# Substitutions in a minibinder against a Portibacter tRNA methyltransferase

The target was the tRNA (guanosine(18)-2'-O)-methyltransferase from Portibacter, possibly a single domain of it.

Target sequence: MSNQVPSDKINWDQKKFPLLVIVENIHSPANVGLIIRTCEAFGVSEIHFLGPYSNVHSDKFKKAARSAEKYIDIIIEQETEVQLNKIHERGYQIIALEIADQSKPLHKLILGTQEKIALLLGSERHGISPESLLLADHSIHIQQYGRTGSLNVGTALSIALYEITNQLK

Starting binder, 81 residues: DEAEIRREAARLFERMLERLRAAPGDPARRFEIRAETLRSLEDRGNDRLYEAFVSLFREILEEFPESDEGAAREFLRQLAR

The predicted pose of the binder on its target:
Amino acid sequence: MSNQVPSDKINWDQKKFPLLVIVENIHSPANVGLIIRTCEAFGVSEIHFLGPYSNVHSDKFKKAARSAEKYIDIIIEQETEVQLNKIHERGYQIIALEIADQSKPLHKLILGTQEKIALLLGSERHGISPESLLLADHSIHIQQYGRTGSLNVGTALSIALYEITNQLK
Amino acid sequence: DEAEIRREAARLFERMLERLRAAPGDPARRFEIRAETLRSLEDRGNDRLYEAFVSLFREILEEFPESDEGAAREFLRQLAR
Repeated sequence: MSNQVPSDKINWDQKKFPLLVIVENIHSPANVGLIIRTCEAFGVSEIHFLGPYSNVHSDKFKKAARSAEKYIDIIIEQETEVQLNKIHERGYQIIALEIADQSKPLHKLILGTQEKIALLLGSERHGISPESLLLADHSIHIQQYGRTGSLNVGTALSIALYEITNQLK
Repeated sequence: DEAEIRREAARLFERMLERLRAAPGDPARRFEIRAETLRSLEDRGNDRLYEAFVSLFREILEEFPESDEGAAREFLRQLAR
């Protein structure tokens, strides 16, 4: 039986990367909590919940965001283009994480050690809007070998963050 | 008509790609070119043209992976005729 270490007893060198996560039009409250915990665990600096159809007004979202704000910055904005422009002005490359294999596979992504990365995710139901894809600098996907649908957004995020933070460290 | 709207969307998209080709290695300028294109489409107020542009962008992503930019440009030029 494994022992779970309470957060105040963790002895890791804590680190924040120049790494943002952008989630467009998040729908599921369960995914919101998973995204927030995963981002905090991987040293993501900020989470941006963007888009006019994001479920950011529900009590579950508000509670999850309030619980996390002492550990990670959470930004909510309806105007997706406005916020993507601000992120780009701060020197971040916007990399869209696609579900399909119509982009560069993640395992072929090469990052320089000084790069600032904003990872853009869409909802599972609708993906990333065409407008946001147009504004992204690059697109990647996680290679799959099965016949059934896309990975859960939190699972895809975890795989991508593990690879990206390994390259940025 | 629908065919003319699609041809105009293709011309706009191809023009954006030409501007991007003229700005290699300049990520800030390339982002601004894409943002200016979207704002121009929105400012025209033609919902049919906007939807045709968005649909065309999605088709290009499906048929021409990012590494295949030259083929996408040739496709757009033929569609715009």

The site on the target comprised helical residues from Glu81 to His88 and from Pro130 to Leu135, with neighbouring loops and strands. All structures and binding outcomes here came from computation, and none was measured. A script chose the substitutions, applying each set to the best binder so far, called the working design.

## 1. Arg34Val/Phe57Asn

With Arg34Val/Phe57Asn, the binder was expected to bind less tightly. Its second helix lost a positive charge and its third an aromatic ring. Neither this variant nor the start could be placed reliably on the target, so no contacts explained the difference.

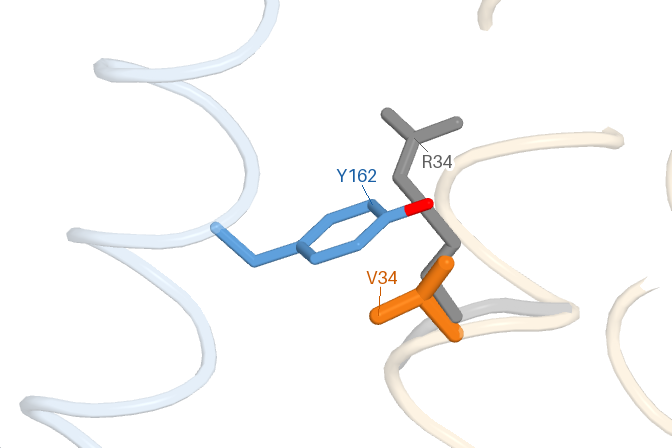
Arg34Val near target Tyr162, with the old binder laid onto the new pose, the old side chain gray, the new one orange and the target blue. Dashes in these pictures mark polar contacts in a single prediction; the text counts only contacts that most of the models share.

## 2. Phe31Leu/Arg34Asn

Phe31Leu/Arg34Asn yielded a binder predicted to grip the target less firmly than the working design. Both substitutions put smaller side chains on helix 2, but where they met the target was uncertain.

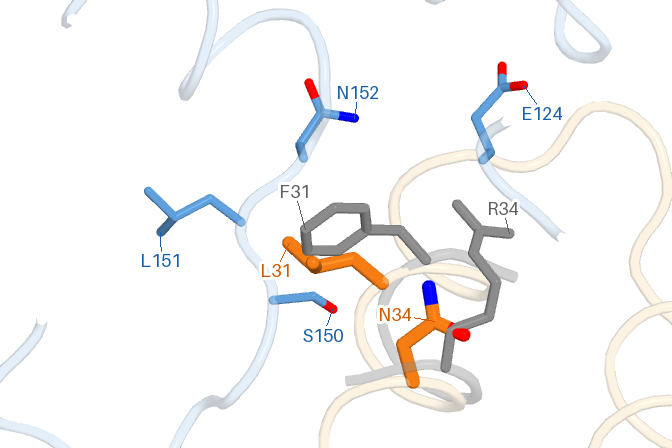
Phe31Leu/Arg34Asn near target Glu124, Ser150, Leu151 and Asn152, with the old binder overlaid.

## 3. Pro27Tyr/Arg34Leu

The Pro27Tyr/Arg34Leu form performed worse than the working design in the prediction. Helix 2 traded a rigid proline for an aromatic residue and a charge for a hydrophobic group, without settling into a trustworthy pose.

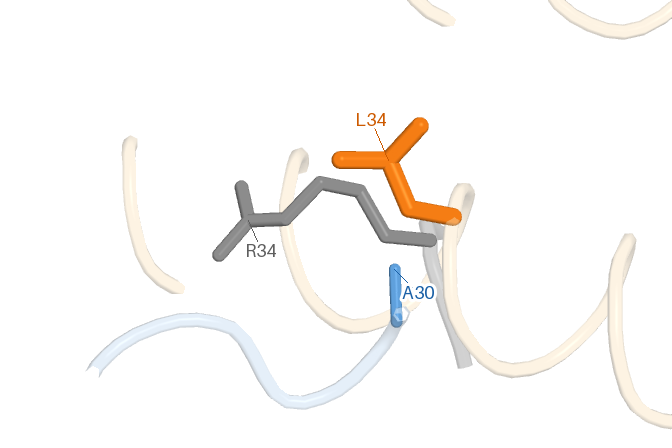
Arg34Leu near target Ala30, with the old binder overlaid.

## 4. Arg34Phe

As a result of Arg34Phe, predicted affinity decreased. This lone substitution showed that arginine was preferred to an aromatic ring at this helix 2 position, although the uncertain placement left the reason open.

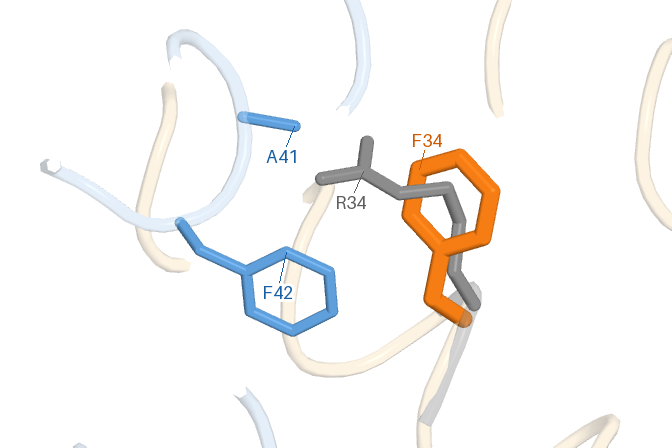
Arg34Phe near target Ala41 and Phe42, with the old binder overlaid.

## 5. Leu38Glu/Glu62Asn

The modelled effect of Leu38Glu/Glu62Asn was to weaken binding. An acid replaced a hydrophobic residue on helix 2, while helix 3 lost an acid. No dependable interface emerged.

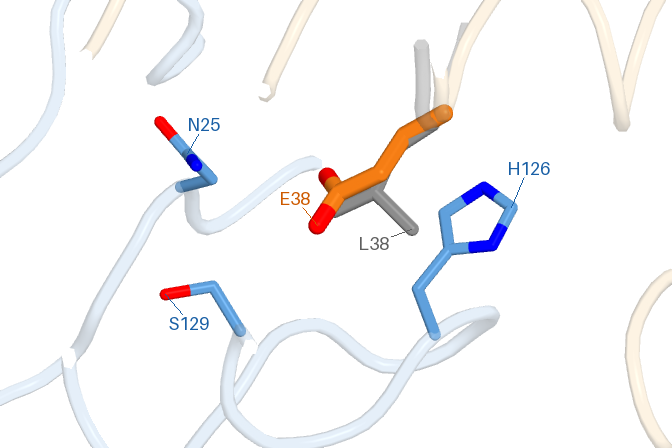
Leu38Glu near target Asn25, His126 and Ser129, with the old binder overlaid.

## 6. Arg21Leu/Leu38Glu

Computed affinity following Arg21Leu/Leu38Glu turned out lower. Glutamate at binder position 38, now paired with a helix 1 substitution, was again a suspect, but it was not tested alone and the pose remained doubtful.

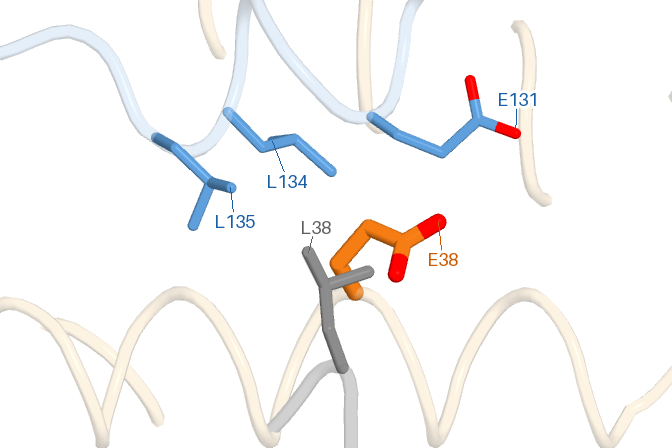
Leu38Glu near target Glu131, Leu134 and Leu135.

## 7. Ala28Asp/Phe53Ala

With Ala28Asp/Phe53Ala, looser binding was expected. Helix 2 gained a charge and helix 3 lost a large ring, which might have disturbed the binder's own packing. There were no reliable target contacts to interpret.

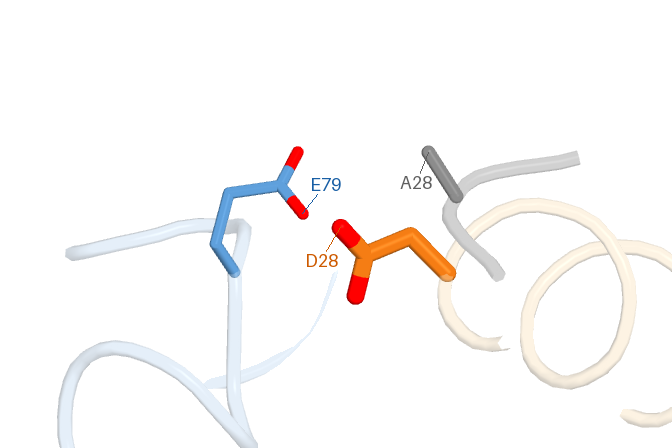
Ala28Asp near target Glu79, with the old binder overlaid.

## 8. Leu38Gln

Leu38Gln gave a binder with a weaker predicted grip than the working design. Its placement was unresolved, but this isolated polar replacement, alongside the glutamate variants, suggested that leucine's hydrophobic character mattered on helix 2.

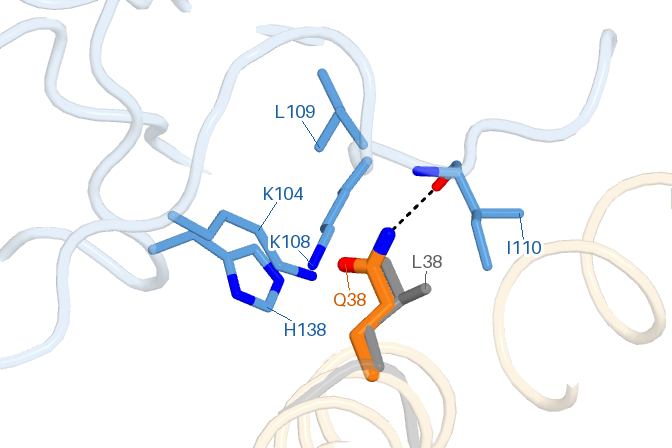
Leu38Gln near target Lys104, Leu109, Ile110 and His138, with the old binder overlaid.

## 9. Ala35Phe

Against the target, the Ala35Phe form was predicted to fare worse than the working design. Adding hydrophobic bulk at this point on helix 2 produced no well-defined pose.

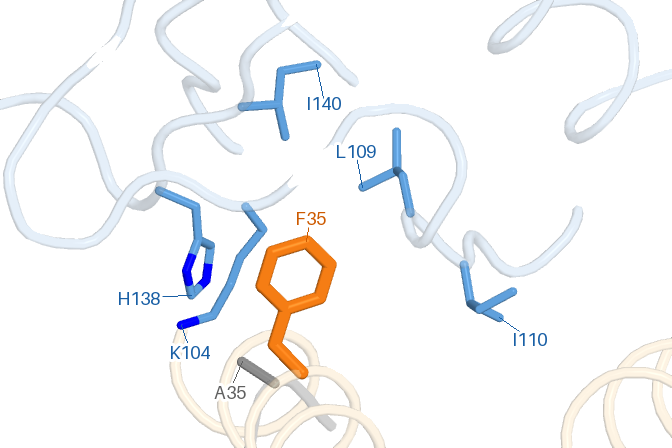
Ala35Phe near target Leu109, Ile110, His138 and Ile140, with the old binder overlaid.

## 10. Phe57Met/Arg58Trp

As a result of Phe57Met/Arg58Trp, computed affinity fell. On helix 3, a ring became a flexible chain and its charged neighbour became a bulky aromatic. Their effects could not be separated, and the contacts were uncertain.

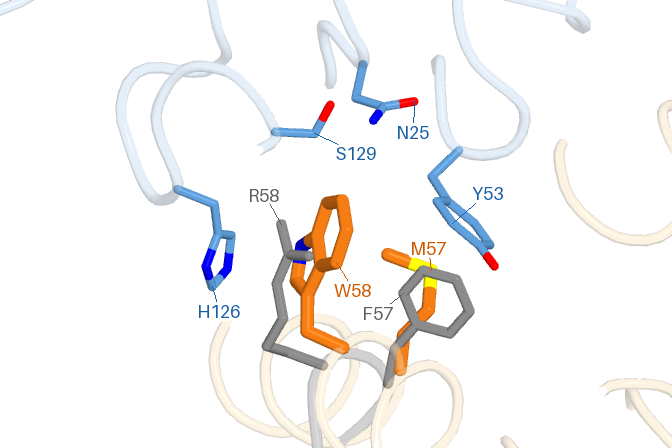
Phe57Met/Arg58Trp near target Asn25, Tyr53, His126 and Ser129, with the old binder overlaid.

## 11. Phe31Asn/Glu66Val

What Phe31Asn/Glu66Val did to predicted binding was weaken it. The binder lost an aromatic surface on helix 2 and an acid in a loop, and its position on the target stayed ambiguous.

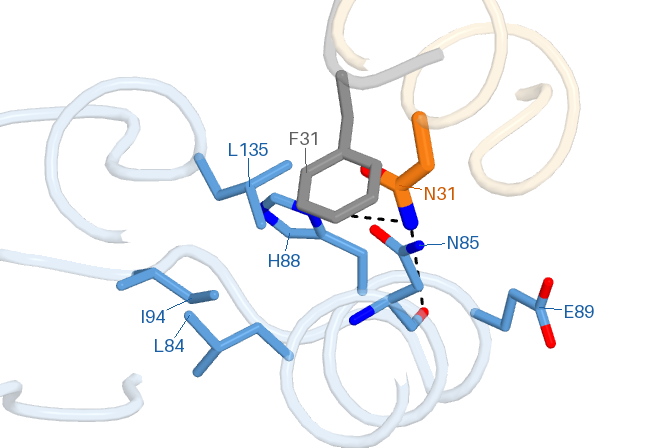
Phe31Asn near target Leu84, Asn85, His88 and Leu135.

## 12. Phe31Asp/Glu66Gly

Modelled affinity after Phe31Asp/Glu66Gly came out lower. The same two positions received an acid and a flexible glycine, again without an interpretable interface. The starting binder remained the working design.

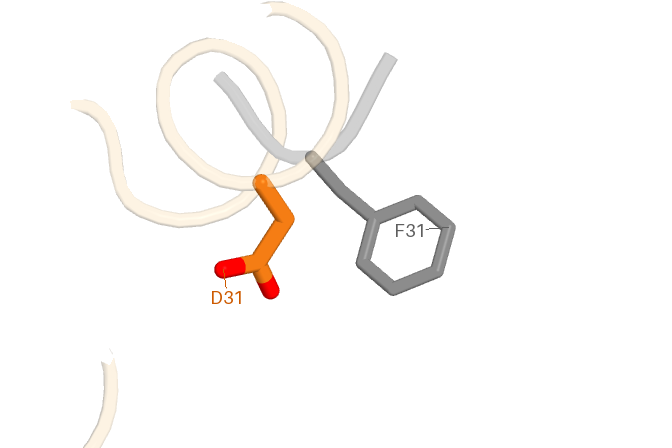
Phe31Asp with the old binder overlaid and no target residue close enough to draw.

## 13. Leu61Lys

With Leu61Lys, the binder was expected to bind far more tightly. Whereas the leucine form had no reliable placement, Lys61 on helix 3 formed a salt bridge with target Glu98, hydrogen-bonded to Ser139 and rested against Leu133.

Lysine probably suited this boundary between polar and nonpolar surface because its hydrocarbon stem could lie along a leucine while its charged tip reached an acid and a hydroxyl. This variant became the working design.

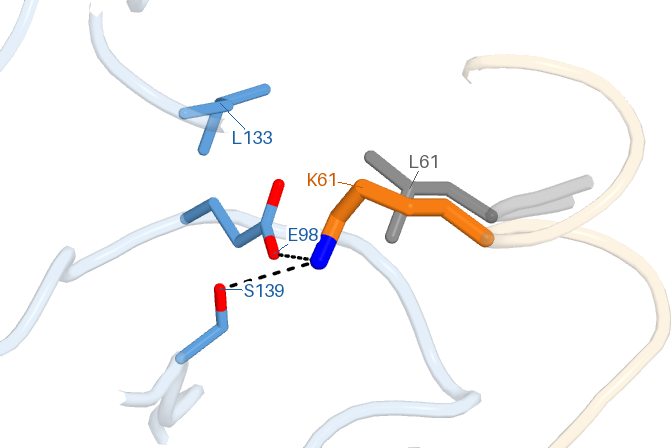
Leu61Lys with target Glu98, Leu133 and Ser139.

## 14. Leu38Phe/Phe57Thr

Leu38Phe/Phe57Thr yielded a binder predicted to hold the target far less firmly. Binder Leu38 had lain against target Glu131, Leu134 and Leu135, while binder Phe57 had covered Pro130, Leu133 and Leu134. The variant could no longer be placed with confidence.

A ring at position 38 may have crowded the patch, or threonine may have been too small and polar to cover it. Neither substitution was kept.

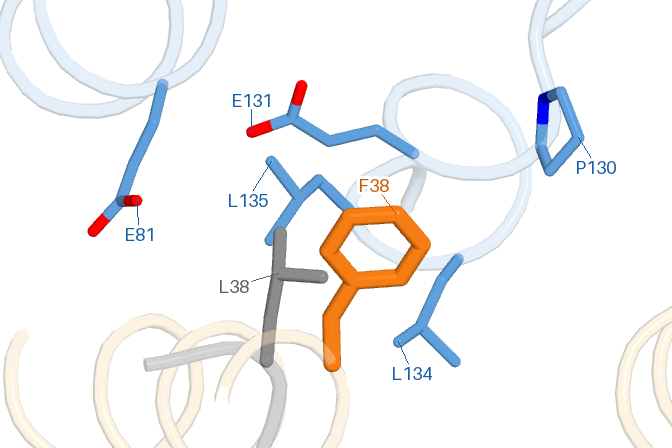
Leu38Phe with target Glu81, Glu131, Leu134 and Leu135.

## 15. Arg34Phe/Glu66Lys

The Arg34Phe/Glu66Lys form was computed to perform far worse than the working design. Binder Arg34 had packed against target Leu134 and Leu135, hydrogen-bonded to their backbone and formed a salt bridge with Asp137. Binder Glu66 had touched target His138 and Ser139, hydrogen-bonding to the serine's side chain and backbone.

The defined pose was lost. Phenylalanine could not supply arginine's polar interactions, and the charge reversal may have disrupted the loop's contacts. The variant was set aside.

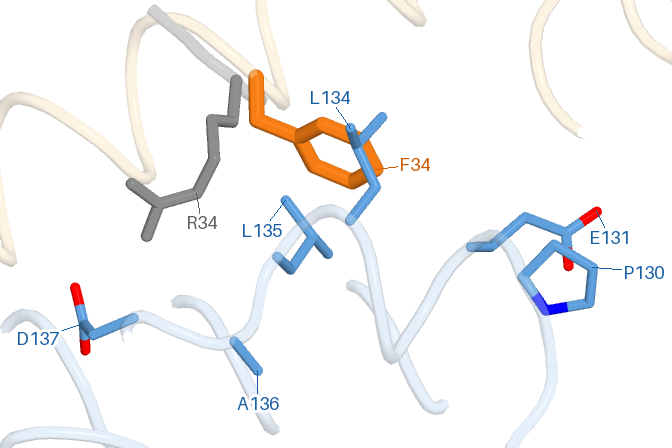
Arg34Phe, laid onto the earlier design's pose, with target Leu134, Leu135, Ala136 and Asp137.

## 16. Glu32Ala/Glu42Gln

As a result of Glu32Ala/Glu42Gln, predicted affinity increased. On helix 2, Glu42 had sat close to the like charge of target Glu81, whereas Gln42 hydrogen-bonded to it. A neutral amide of similar size plausibly turned repulsion into attraction.

Binder position 32 made no persistent target contact before or after, though its contribution could not be excluded. Both substitutions were carried forward.

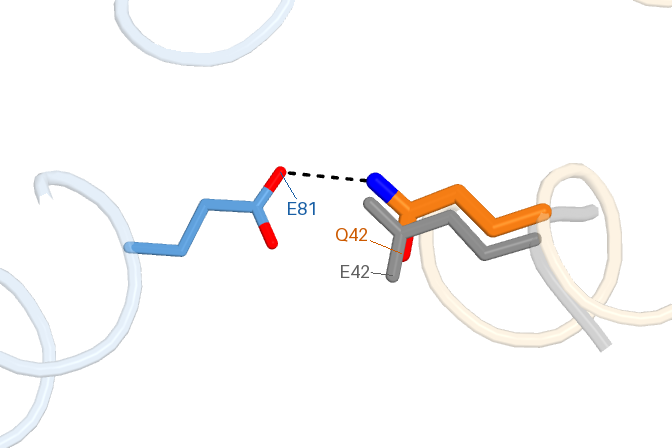
Glu42Gln with target Glu81.

## 17. Arg34Lys/Val54Phe

The predicted effect of Arg34Lys/Val54Phe was to strengthen binding. On helix 3, Val54 had touched only target Pro130, while Phe54 also reached Glu131 and Leu134. Binder Lys34 retained arginine's packing against target Leu134 and Leu135, but hydrogen-bonded to the backbone of Ala136 instead of theirs and lacked the Asp137 salt bridge. Binder Leu38 also lost contact with target Leu134.

The ring's broader coverage may have outweighed these losses, but neither substitution was tested alone. Both entered the working design.

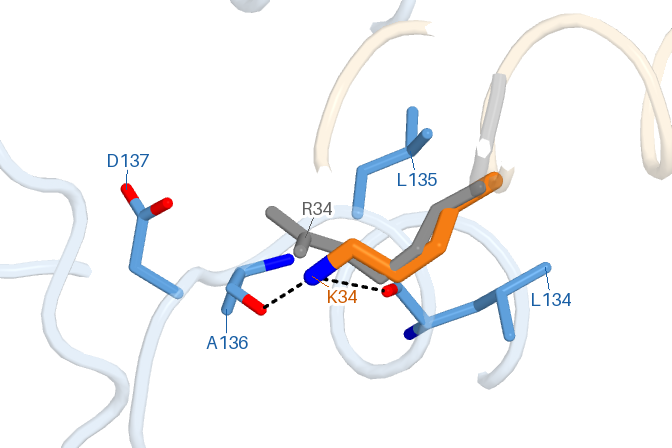
Arg34Lys with target Leu134, Leu135, Ala136 and Asp137.

## 18. Glu18Arg

Predicted affinity following Glu18Arg turned out essentially unchanged. Neither side chain at this helix 1 position engaged the target consistently, which probably explained why the charge reversal mattered little. It was not retained.

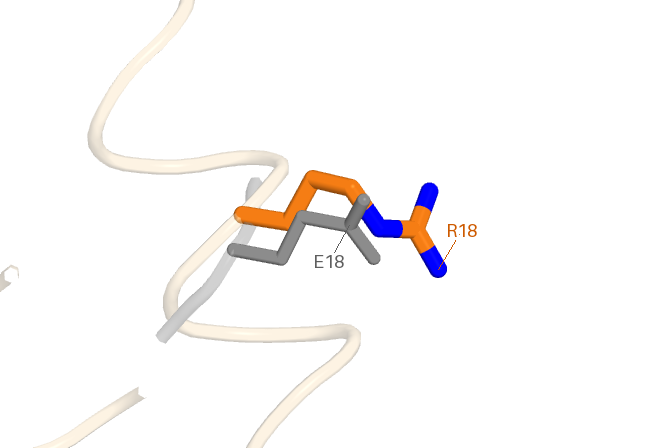
Glu18Arg, with no target residue close enough to draw.

## The final design and what the target favored

The best design came from variant 17 and carried Glu32Ala/Arg34Lys/Glu42Gln/Val54Phe/Leu61Lys. It had a confidently modelled interface and was predicted to bind far better than the start.

Final sequence: DEAEIRREAARLFERMLERLRAAPGDPARRFAIKAETLRSLQDRGNDRLYEAFFSLFREIKEEFPESDEGAAREFLRQLAR

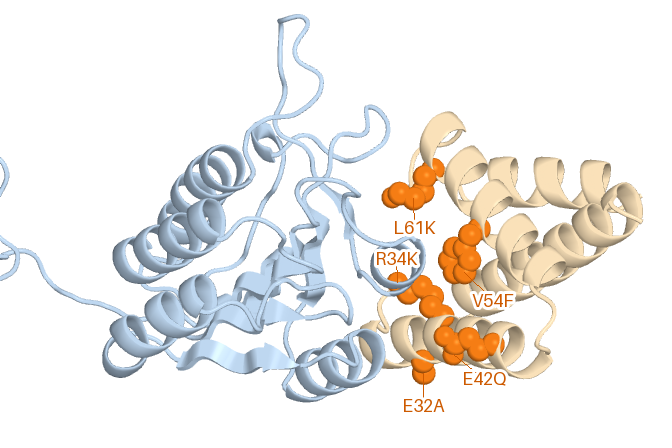
The final complex, with the target pale blue, the binder pale orange and side chains that differ from the start as orange spheres.

The predictions most clearly favored lysine at binder position 61, reaching target Glu98 and Ser139. Beside it, they favored hydrophobic cover for target Pro130, Leu133, Leu134 and Leu135, supplied by binder Met16, Phe31, Leu38, Phe54 and Phe57. Phe31 also lay against target Asn85 and His88.

Around this patch, the preferred binder had a long, positively charged side chain at position 34 and a neutral hydrogen-bonding one at 42, facing target Glu81. Binder Tyr50 and Glu66 added hydrogen bonds to target Glu131 and the Ser139 backbone, respectively, although Tyr50, like Met16, was never varied.

The predictions disfavored an aromatic ring at binder position 34 or 35 and a polar residue at 38. Less directly, since the evidence came from paired substitutions, they argued against an acid at 42, extra bulk at 38, and replacing Phe31, Phe57 or Glu66.